The target was the fibronectin type-III domain of human receptor-type tyrosine-protein phosphatase S.

Target sequence: PPRKVEAEALNATAIRVLWRSPAPGRQHGQIRGYQVHYVRMEGAEARGPPRIKDVMLADAQWETDDTAEYEMVITNLQPETAYSITVAAYTMKGDGARSKPKVVVTKGA

Starting nanobody (VHH), numbered sequentially along the chain: EVQLLESGGGEVQPGGSLRLSCAASGFTIDDYIMSWYRQAPGKQREWVSTIISSGSTAYAESVKGRFTISRDNAKNTLYLQMSSLRAEDTAVYYCAALDEGEYPFTGIPYWGQGTLVTVKP

Modelled complex:
């Protein structure tokens, strides 16, 4: 799974997500990109379907062992709402393991 | 072993206030999604409020501006301050805890036994 996943609310409708690539021994083929999965929470329960945002890597952005940090901003979120966020790398052969969830609450409008 | 123990329920007049407590043992609440739910007779259990590890909070629309969730990590205790109470707030209130590291579709929350709040007409 991607390492050092962090998430923070930027405002009422956006969350910034940061991560690093999976450990080198955990990769199954060349990493082509990442998927950021998020789902709205009410208490301990997910509400609605999980959503996915893709981050595709250009060939020139292919990572070295441990120096690259990646970022995505999830937008169009509801204010004052909790979201559970995970990240997975993917290759031509499919998705890797998902990170442990991070939970973030968006700010008030 | 994990336990959640609610207290502070009772009878109150409309417009009154109560403070609920949920003492946790067997885990530290600062790494958990801590929530209050309530269930009125004959109704489905509904979410009331949540506080997450960062301290951020969220509320159901029906209680915004009237209820405040908080915690004291040193006492390992979750609180719900209820004010401007209405007859519709009458319910058994439950404390719930979910490890933030659990995926929400597969995680199983811990639940307390509940404390009754009655708002008299």
């Amino acid at each position: 799974p991607p390492r050092k996943v962090e998430a923070e609310a930027l405002n009422a409708t956006a969350i910034r997500v940061l991560w690093r690539s999976p450990a080198p021994g955990r990769q199954h083929g060349q990493i082509r990109g990442y998927q950021v999965h998020y789902v709205r929470m009410e208490g301990a329960e997910a509400r609605g379907p999980p959503r996915i945002k893709d981050v595709m890597l250009a060939d020139a952005q292919w990572e070295t062992d441990d120096t690259a940090e990646y970022e995505m901003v999830i937008t169009n979120l509801q204010p004052e709402t909790a979201y559970s966020i995970t990240v997975a790398a993917y290759t031509m052969k499919g998705d890797g393991a998902r990170s442990k969830p991070k939970v973030v609450v968006t700010k008030g409008a | 072993e994990v336990q959640l123990l609610e207290s502070g329920g009772g009878e109150v007049q409309p417009g009154g206030s109560l403070r609920l407590s949920c003492a946790a043992s067997g885990f530290t609440i600062d790494d958990y999604i801590m929530s209050w739910y309530r269930q009125a007779p004959g109704k489905q259990r509904e979410w009331v409020s949540t506080i997450i590890s960062s301290g951020s909070t969220a509320y159901a629309e029906s209680v915004k501006g009237r209820f405040t969730i908080s915690r004291d990590n040193a006492k390992n205790t979750l609180y719900l301050q209820m004010s401007s109470l209405r007859a519709e707030d009458t319910a058994v209130y439950y404390c719930a805890a979910l490890d933030e590291g659990e995926y929400p579709f597969t995680g199983i929350p811990y639940w307390g036994q509940g404390t009754l709040v009655t708002v008299k007409p």

All structures and binding effects described here were inferred by computation, not observed in experiments.

## Candidate 1

Ser56Met/Ala58Tyr was expected to make a much weaker binder than the starting nanobody, the first parent sequence. In the binder's CDR2 loop, Ser56 had rested against target Val105, while Ala58 had grazed target Glu80 and Val105. The candidate could not be placed reliably on the target, perhaps because the larger side chains crowded this edge.

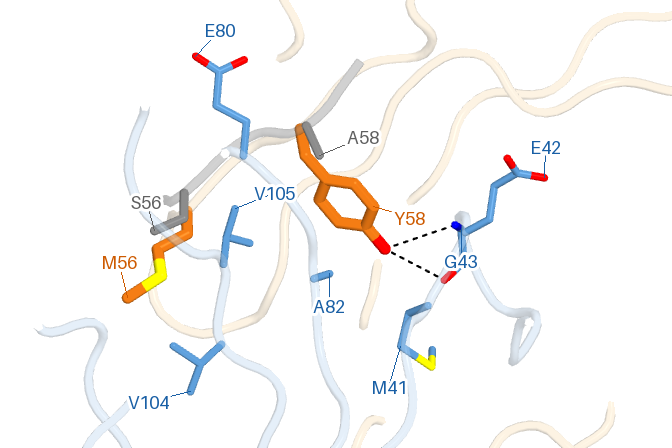
Ser56Met/Ala58Tyr, with old side chains in gray, new ones in orange, and target residues, including Glu80 and Val105, in blue. Here and below, any dashes link polar atoms that lie close in one sampled model; the text counts only contacts that most of the models share.

## Candidate 2

With Glu102Tyr/Pro104Asp in CDR3, a weaker binder was expected. Binder Pro104 had packed against target Met41, Ala46 and Ser84, whereas aspartate only brushed target Pro101. Binder Tyr102 found no steady partner, and Phe105 lost its contact with target Ala46. A charge probably suited this largely nonpolar patch poorly.

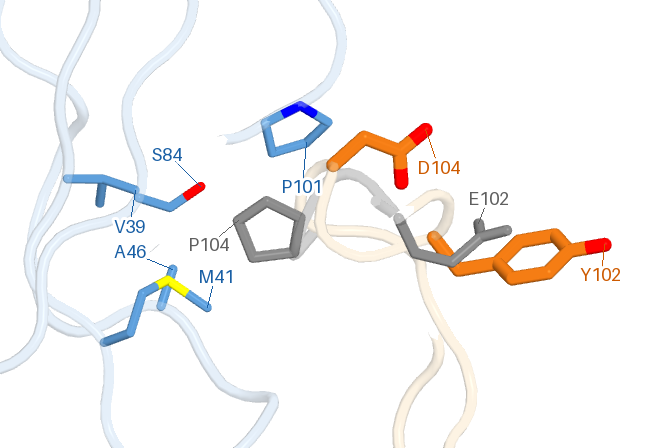
Glu102Tyr/Pro104Asp near target Met41, Ala46, Ser84 and Pro101.

## Candidate 3

The Gly101Tyr/Glu102Trp candidate was expected to be a much weaker binder. Both original residues had lightly touched target Pro101, with the glycine also near target Lys100. No dependable bound structure emerged, so any difficulty in fitting two aromatic side chains remained conjecture.

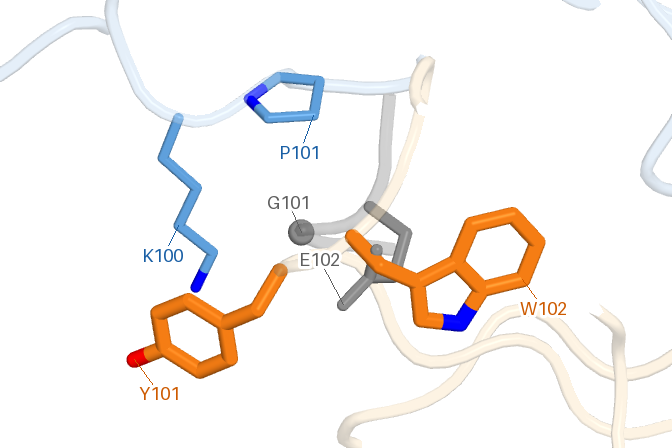
Gly101Tyr/Glu102Trp beside target Lys100 and Pro101.

## Candidate 4

Glu100Leu/Gly101Ser left expected binding about the same, and the parent sequence was kept. Binder Leu100 retained the glutamate's contact with target Val103 and added target Pro101, while Ser101 only grazed target Lys100. Binder Pro104, however, lost its packing, which may have offset the gain.

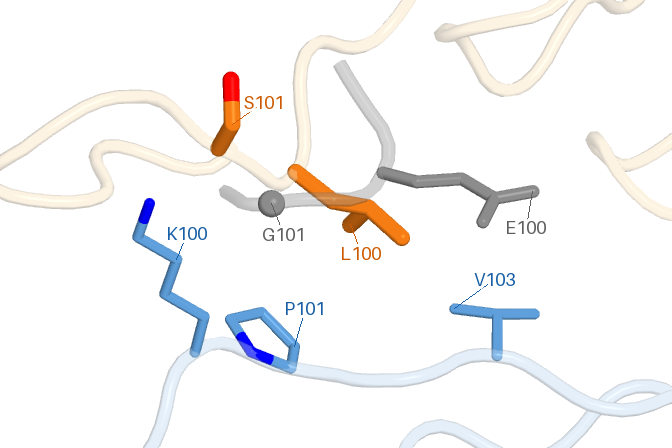
Glu100Leu/Gly101Ser with target Lys100, Pro101 and Val103.

## Candidate 5

A weaker binder was expected from Gly101Arg/Tyr103Asp. Binder Tyr103 had lain against target Thr86 and Pro101, offering a broad ring that aspartate lacks. Losing it was a plausible cause, but the bound arrangement was uncertain and the arginine could also have contributed.

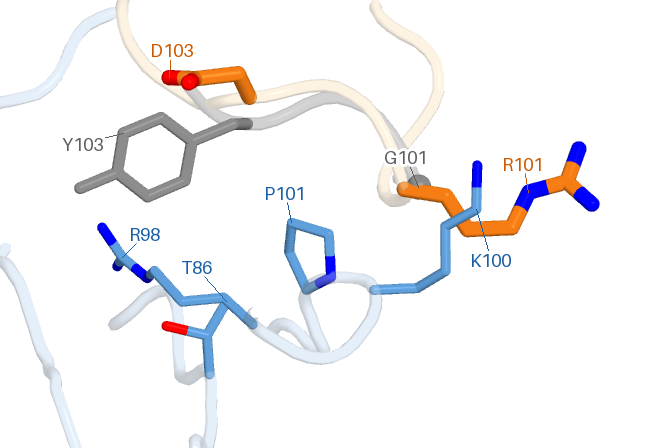
Gly101Arg/Tyr103Asp overlaid on the parent's pose, near target Thr86, Lys100 and Pro101.

## Candidate 6

Gly101Asp/Glu102Leu was expected to yield a far weaker binder. The swaps moved a negative charge one place along CDR3 and removed a flexible glycine. No reliable complex was predicted, and the original light contacts with target Lys100 and Pro101 did not explain so large a decline.

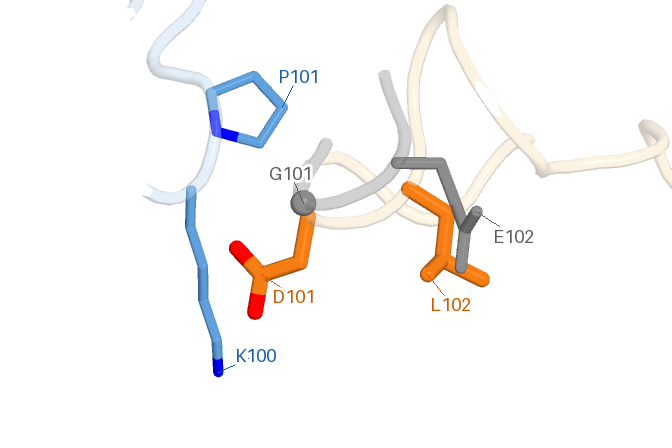
Gly101Asp/Glu102Leu beside target Lys100 and Pro101.

## Candidate 7

Carrying Leu98Ile/Pro104Gly, the nanobody was expected to be a weaker binder. Its Leu98 had contacted target Ala44, and its Pro104 the patch around target Met41. The new contacts were uncertain, but replacing proline with glycine may have both loosened CDR3 and removed packing surface.

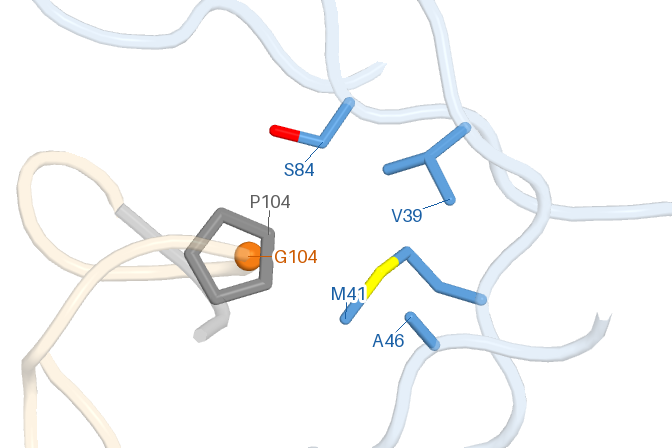
Pro104Gly near target Val39, Met41, Ala46 and Ser84.

## Candidate 8

For Ser56Asn/Leu98Ile, the expectation was a much weaker binder. The swaps altered residues that had packed against target Val105 and Ala44, respectively, and left no trustworthy placement. Isoleucine branches closer to the backbone than leucine and may have fitted poorly, though it was never tested alone.

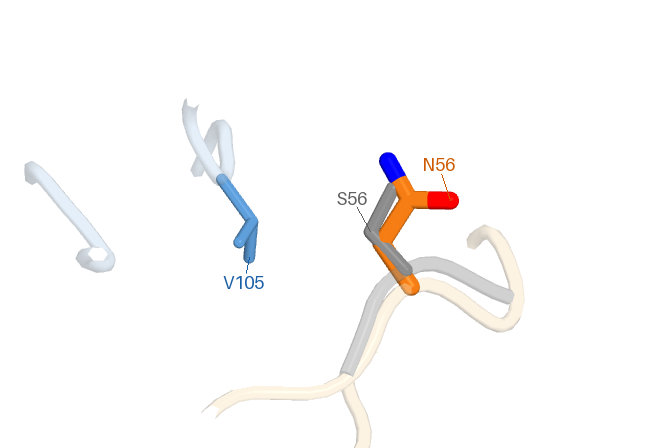
Ser56Asn beside target Val105.

## Candidate 9

Ile33Met/Gly101Val was expected to give a weaker binder. Ile33, in the binder's CDR1, had made a hydrophobic contact with target Val103, while Gly101 had skirted target Lys100 and Pro101. Without a credible complex, altered packing could not be distinguished from a restricted CDR3 backbone.

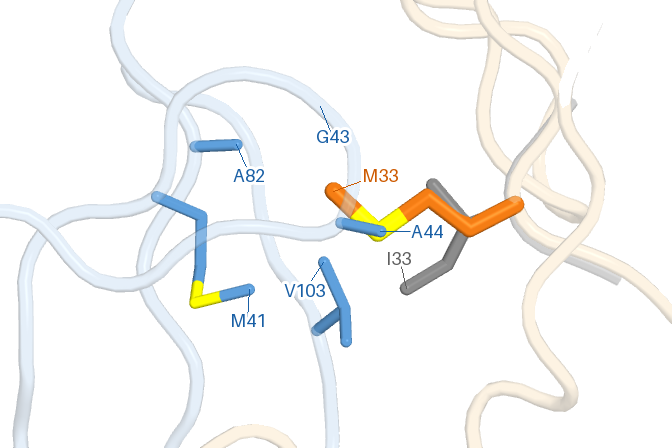
Ile33Met among target Met41, Ala82 and Val103.

## Candidate 10

A far weaker binder was expected with Gly101Arg/Glu102Leu. The replaced residues had only skimmed the target around Pro101, and the candidate had no well-defined bound position. An effect on loop shape or charge was possible, but the contacts offered no explanation.

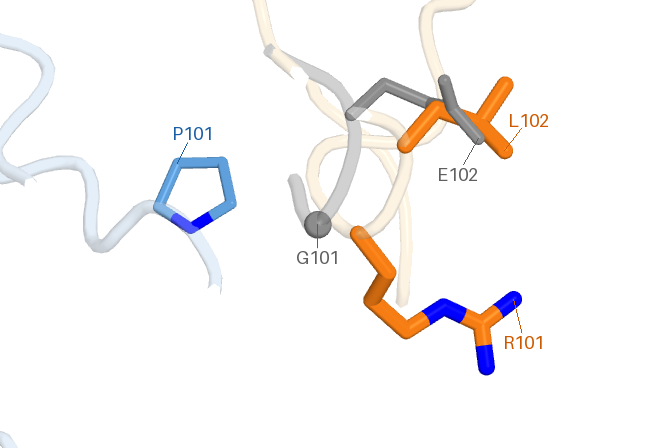
Gly101Arg/Glu102Leu next to target Pro101.

## Candidate 11

The Thr57Ile/Leu98Ala candidate was expected to be a weaker binder. Binder Thr57 had only brushed target Val105, whereas Leu98 had packed against target Ala44. Alanine may have been too short to reach that partner, although no dependable structure confirmed this.

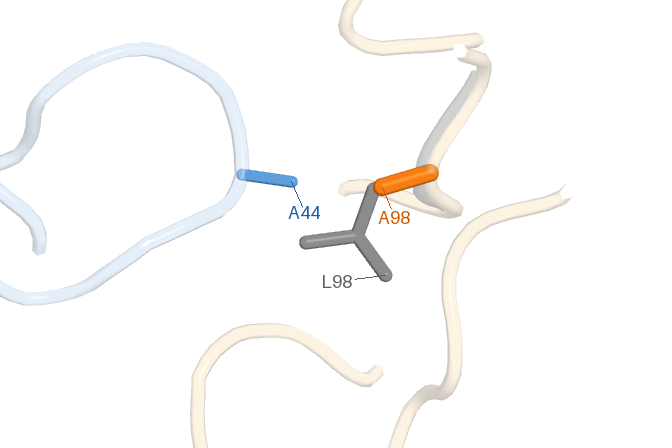
Leu98Ala beside target Ala44.

## Candidate 12

Ser56Thr/Pro104Asp was expected to produce a much weaker binder. The original serine had met target Val105, and the proline target Met41, Ala46 and Ser84. The new arrangement was unresolved. As in candidate 2, aspartate may have been a poor substitute for the proline ring, though the threonine's share was unknown.

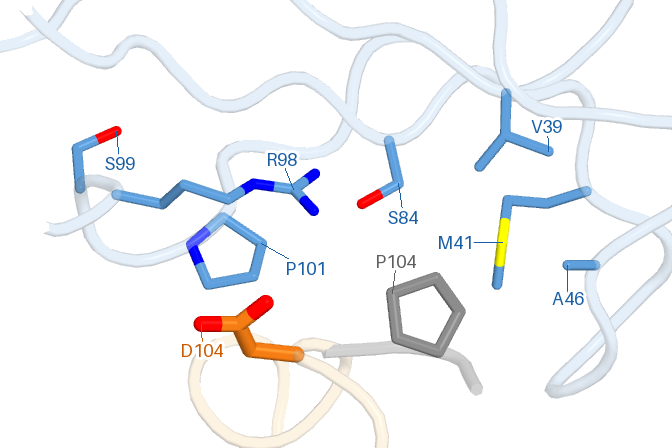
Pro104Asp overlaid on the parent's pose, near target Met41, Ala46 and Ser84.

## Candidate 13

Thr57Ile/Leu98Arg was expected to make a stronger binder, and this candidate became the parent sequence. Binder Arg98 kept the packing against target Ala44 and added a hydrogen bond to its backbone, while Ile57 only grazed target Glu80 and Val105. Binder Ser35 gained contact with target Gly43 and a hydrogen bond to the target's Ala44 backbone. Binder Phe105 reached target Ser84 as Pro104 lost its packing.

Candidate 11 differed only in having alanine at position 98, so arginine accounted for the gap between the two. Its long stem and hydrogen-donating tip probably suited the exposed backbone of this target loop.

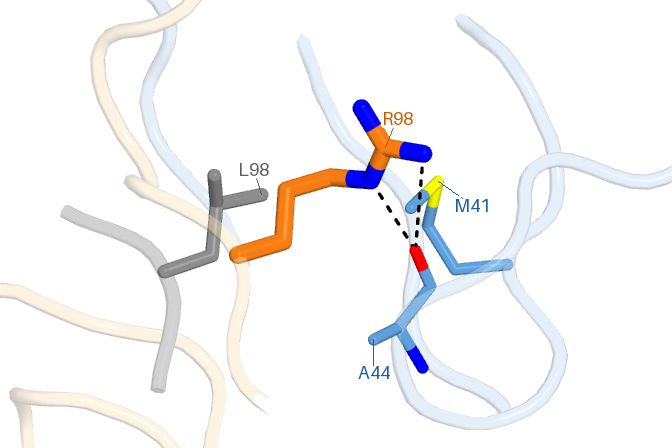
Leu98Arg with target Met41 and Ala44.

## Candidate 14

Adding Gly101Ser/Phe105Tyr gave what was expected to be a stronger binder, and both swaps were carried forward. Binder Ser101 packed against target Lys100. Binder Tyr105 preserved the ring's contacts with target Val39, Ala46 and Ser84, added Met41, and hydrogen-bonded to Ser84. Tyrosine plausibly suited a hydrophobic patch containing a polar hydroxyl, though neither swap was isolated. Elsewhere, binder Tyr103 gained target Pro50, and binder Ser35 lost its hydrogen bond.

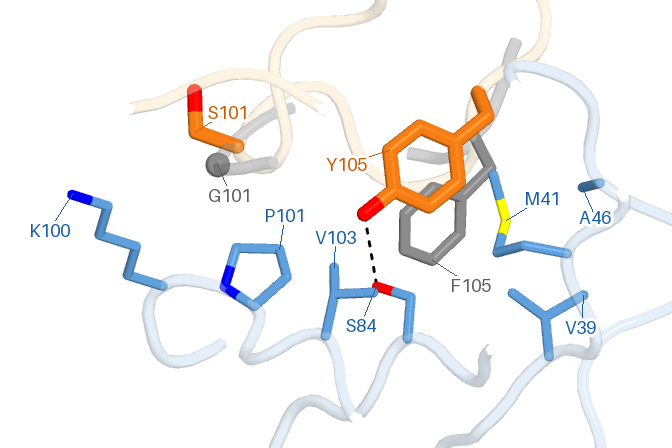
Gly101Ser/Phe105Tyr with target Val39, Met41, Ser84 and Lys100.

## Candidate 15

Restoring two original residues with Arg98Leu/Ser101Gly was expected to give a weaker binder than the new parent sequence. Leucine still met target Ala44 but could not replace arginine's hydrogen bond, and glycine only grazed target Lys100. Binder Pro104 regained some packing, and Tyr105 lost target Met41 while bonding to the backbone of target Gly48. These rearrangements apparently did not compensate, and binder Arg98 and Ser101 stayed.

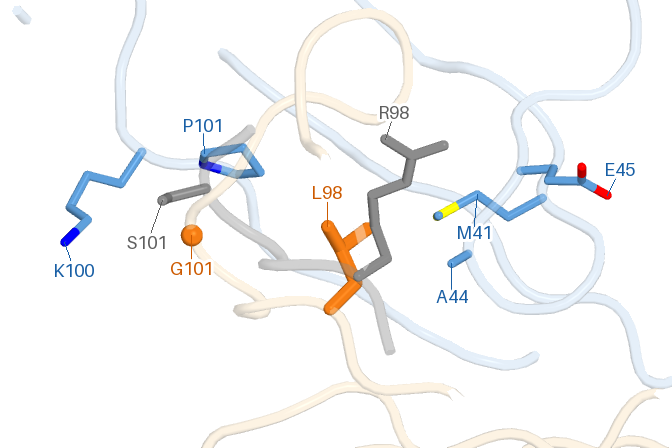
Arg98Leu/Ser101Gly near target Ala44, Lys100 and Pro101.

## Candidate 16

With Ile57Thr/Glu102Asp, a stronger binder was expected, and both swaps entered the parent sequence. Direct contacts did not explain the gain: binder position 57 still only brushed target Val105, and position 102 still had no steady partner. Binder Tyr103 newly packed against target Tyr38, so the shorter neighbouring acid may have helped CDR3 settle differently.

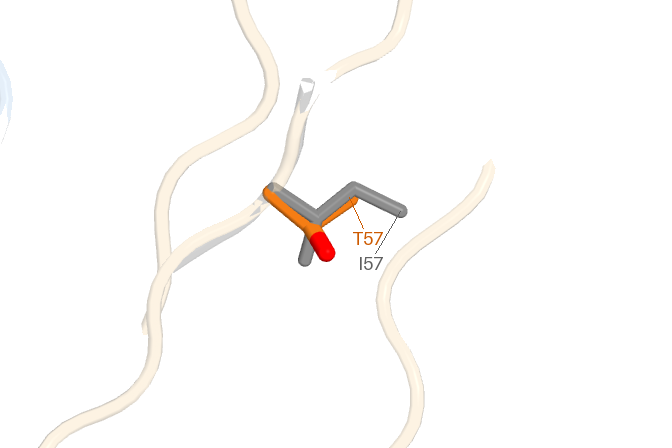
Ile57Thr, with no target residue close enough to be drawn.

## Candidate 17

Asp102Leu/Tyr105Phe was expected to make a much weaker binder. Binder Phe105 contacted target Val39, Ala46 and Pro50 but lacked tyrosine's contact with Met41 and hydrogen bond to Ser84. Binder Leu102 merely grazed target Pro101, and Tyr103 lost its packing against target Tyr38 and Ser84. Both the missing hydroxyl and the missing acid may have mattered.

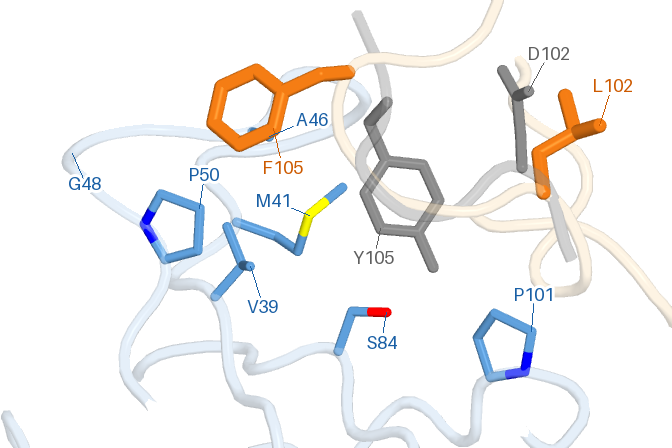
Asp102Leu/Tyr105Phe near target Val39, Met41, Pro50, Ser84 and Pro101.

## Candidate 18

The Tyr103Trp/Tyr105Gly candidate was expected to be a far weaker binder. Binder Trp103 covered much the same surface as tyrosine but lacked its hydrogen bond to the backbone of target Tyr38. Binder Gly105 gave up the contacts with target Val39, Met41 and Ser84. New packing by binder Ile33 and Pro104 apparently could not make up for these losses.

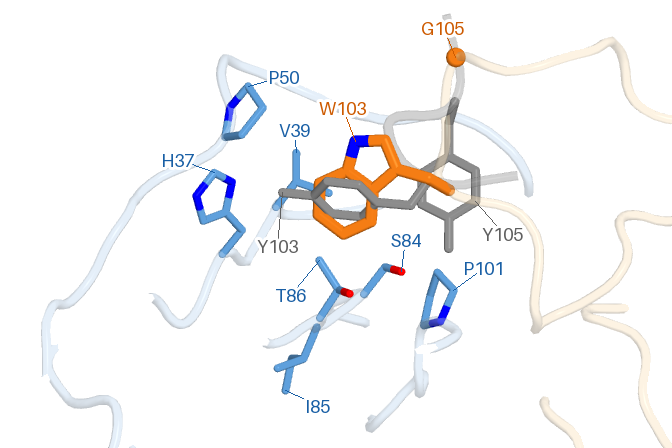
Tyr103Trp/Tyr105Gly with target His37, Val39, Ser84 and Thr86.

## Candidate 19

From Pro104Trp/Tyr105Met, a much weaker binder was expected. In the parent sequence, Pro104 had touched the target only lightly, while Tyr105 had covered target Val39 and Met41 and bonded to Ser84. No reliable complex emerged, possibly because the swaps removed both the proline's rigidity and the tyrosine's ring and hydroxyl.

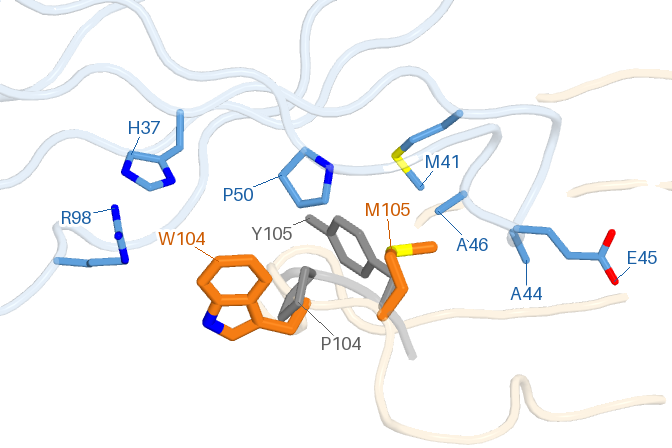
Pro104Trp/Tyr105Met near target Met41, Ala46 and Pro50.

## What the predictions favored

Candidate 16 was the best design overall and was expected to be a much stronger binder than the starting nanobody. It carried Leu98Arg/Gly101Ser/Glu102Asp/Phe105Tyr, with position 57 returned to threonine, and its interface was modelled with confidence.

Final sequence: EVQLLESGGGEVQPGGSLRLSCAASGFTIDDYIMSWYRQAPGKQREWVSTIISSGSTAYAESVKGRFTISRDNAKNTLYLQMSSLRAEDTAVYYCAARDESDYPYTGIPYWGQGTLVTVKP

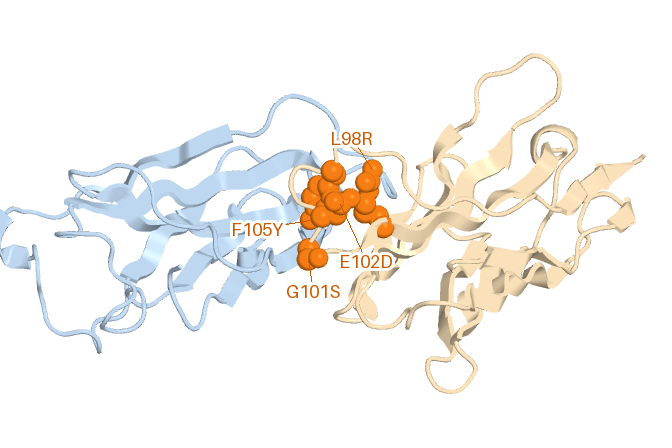
The final complex, with the target in pale blue, the binder in pale orange, and side chains that differ from the start as orange spheres.

The predictions favored CDR3 side chains that combined packing with hydrogen bonding. Binder Arg98 engaged the backbone of target Ala44, and binder Tyr105 covered target Val39 and Met41 while bonding to Ser84. Binder Tyr103 spread across target His37, Tyr38, Val39, Ser84, Thr86, Arg98 and Pro101 and bonded to the Tyr38 backbone. The best loop also had a small serine at 101, an acid at 102 and proline at 104, the last two perhaps supporting its shape.

Around this core, binder Ile33, Ile52, Ser56 and Glu100 covered the target's valines 103 to 105. Binder Ser35, Tyr37, Trp47 and Pro109 held the target loop from Glu42 to Glu45, and binder Lys64 formed a salt bridge with target Glu80.

Because swaps came in pairs, most single-position preferences remained inferences. With that caution, the predictions argued against enlarging binder Ser56, placing alanine or isoleucine at 98, going larger than serine at 101, putting a hydrophobic or aromatic residue at 102, or replacing Pro104, Tyr103 or Tyr105.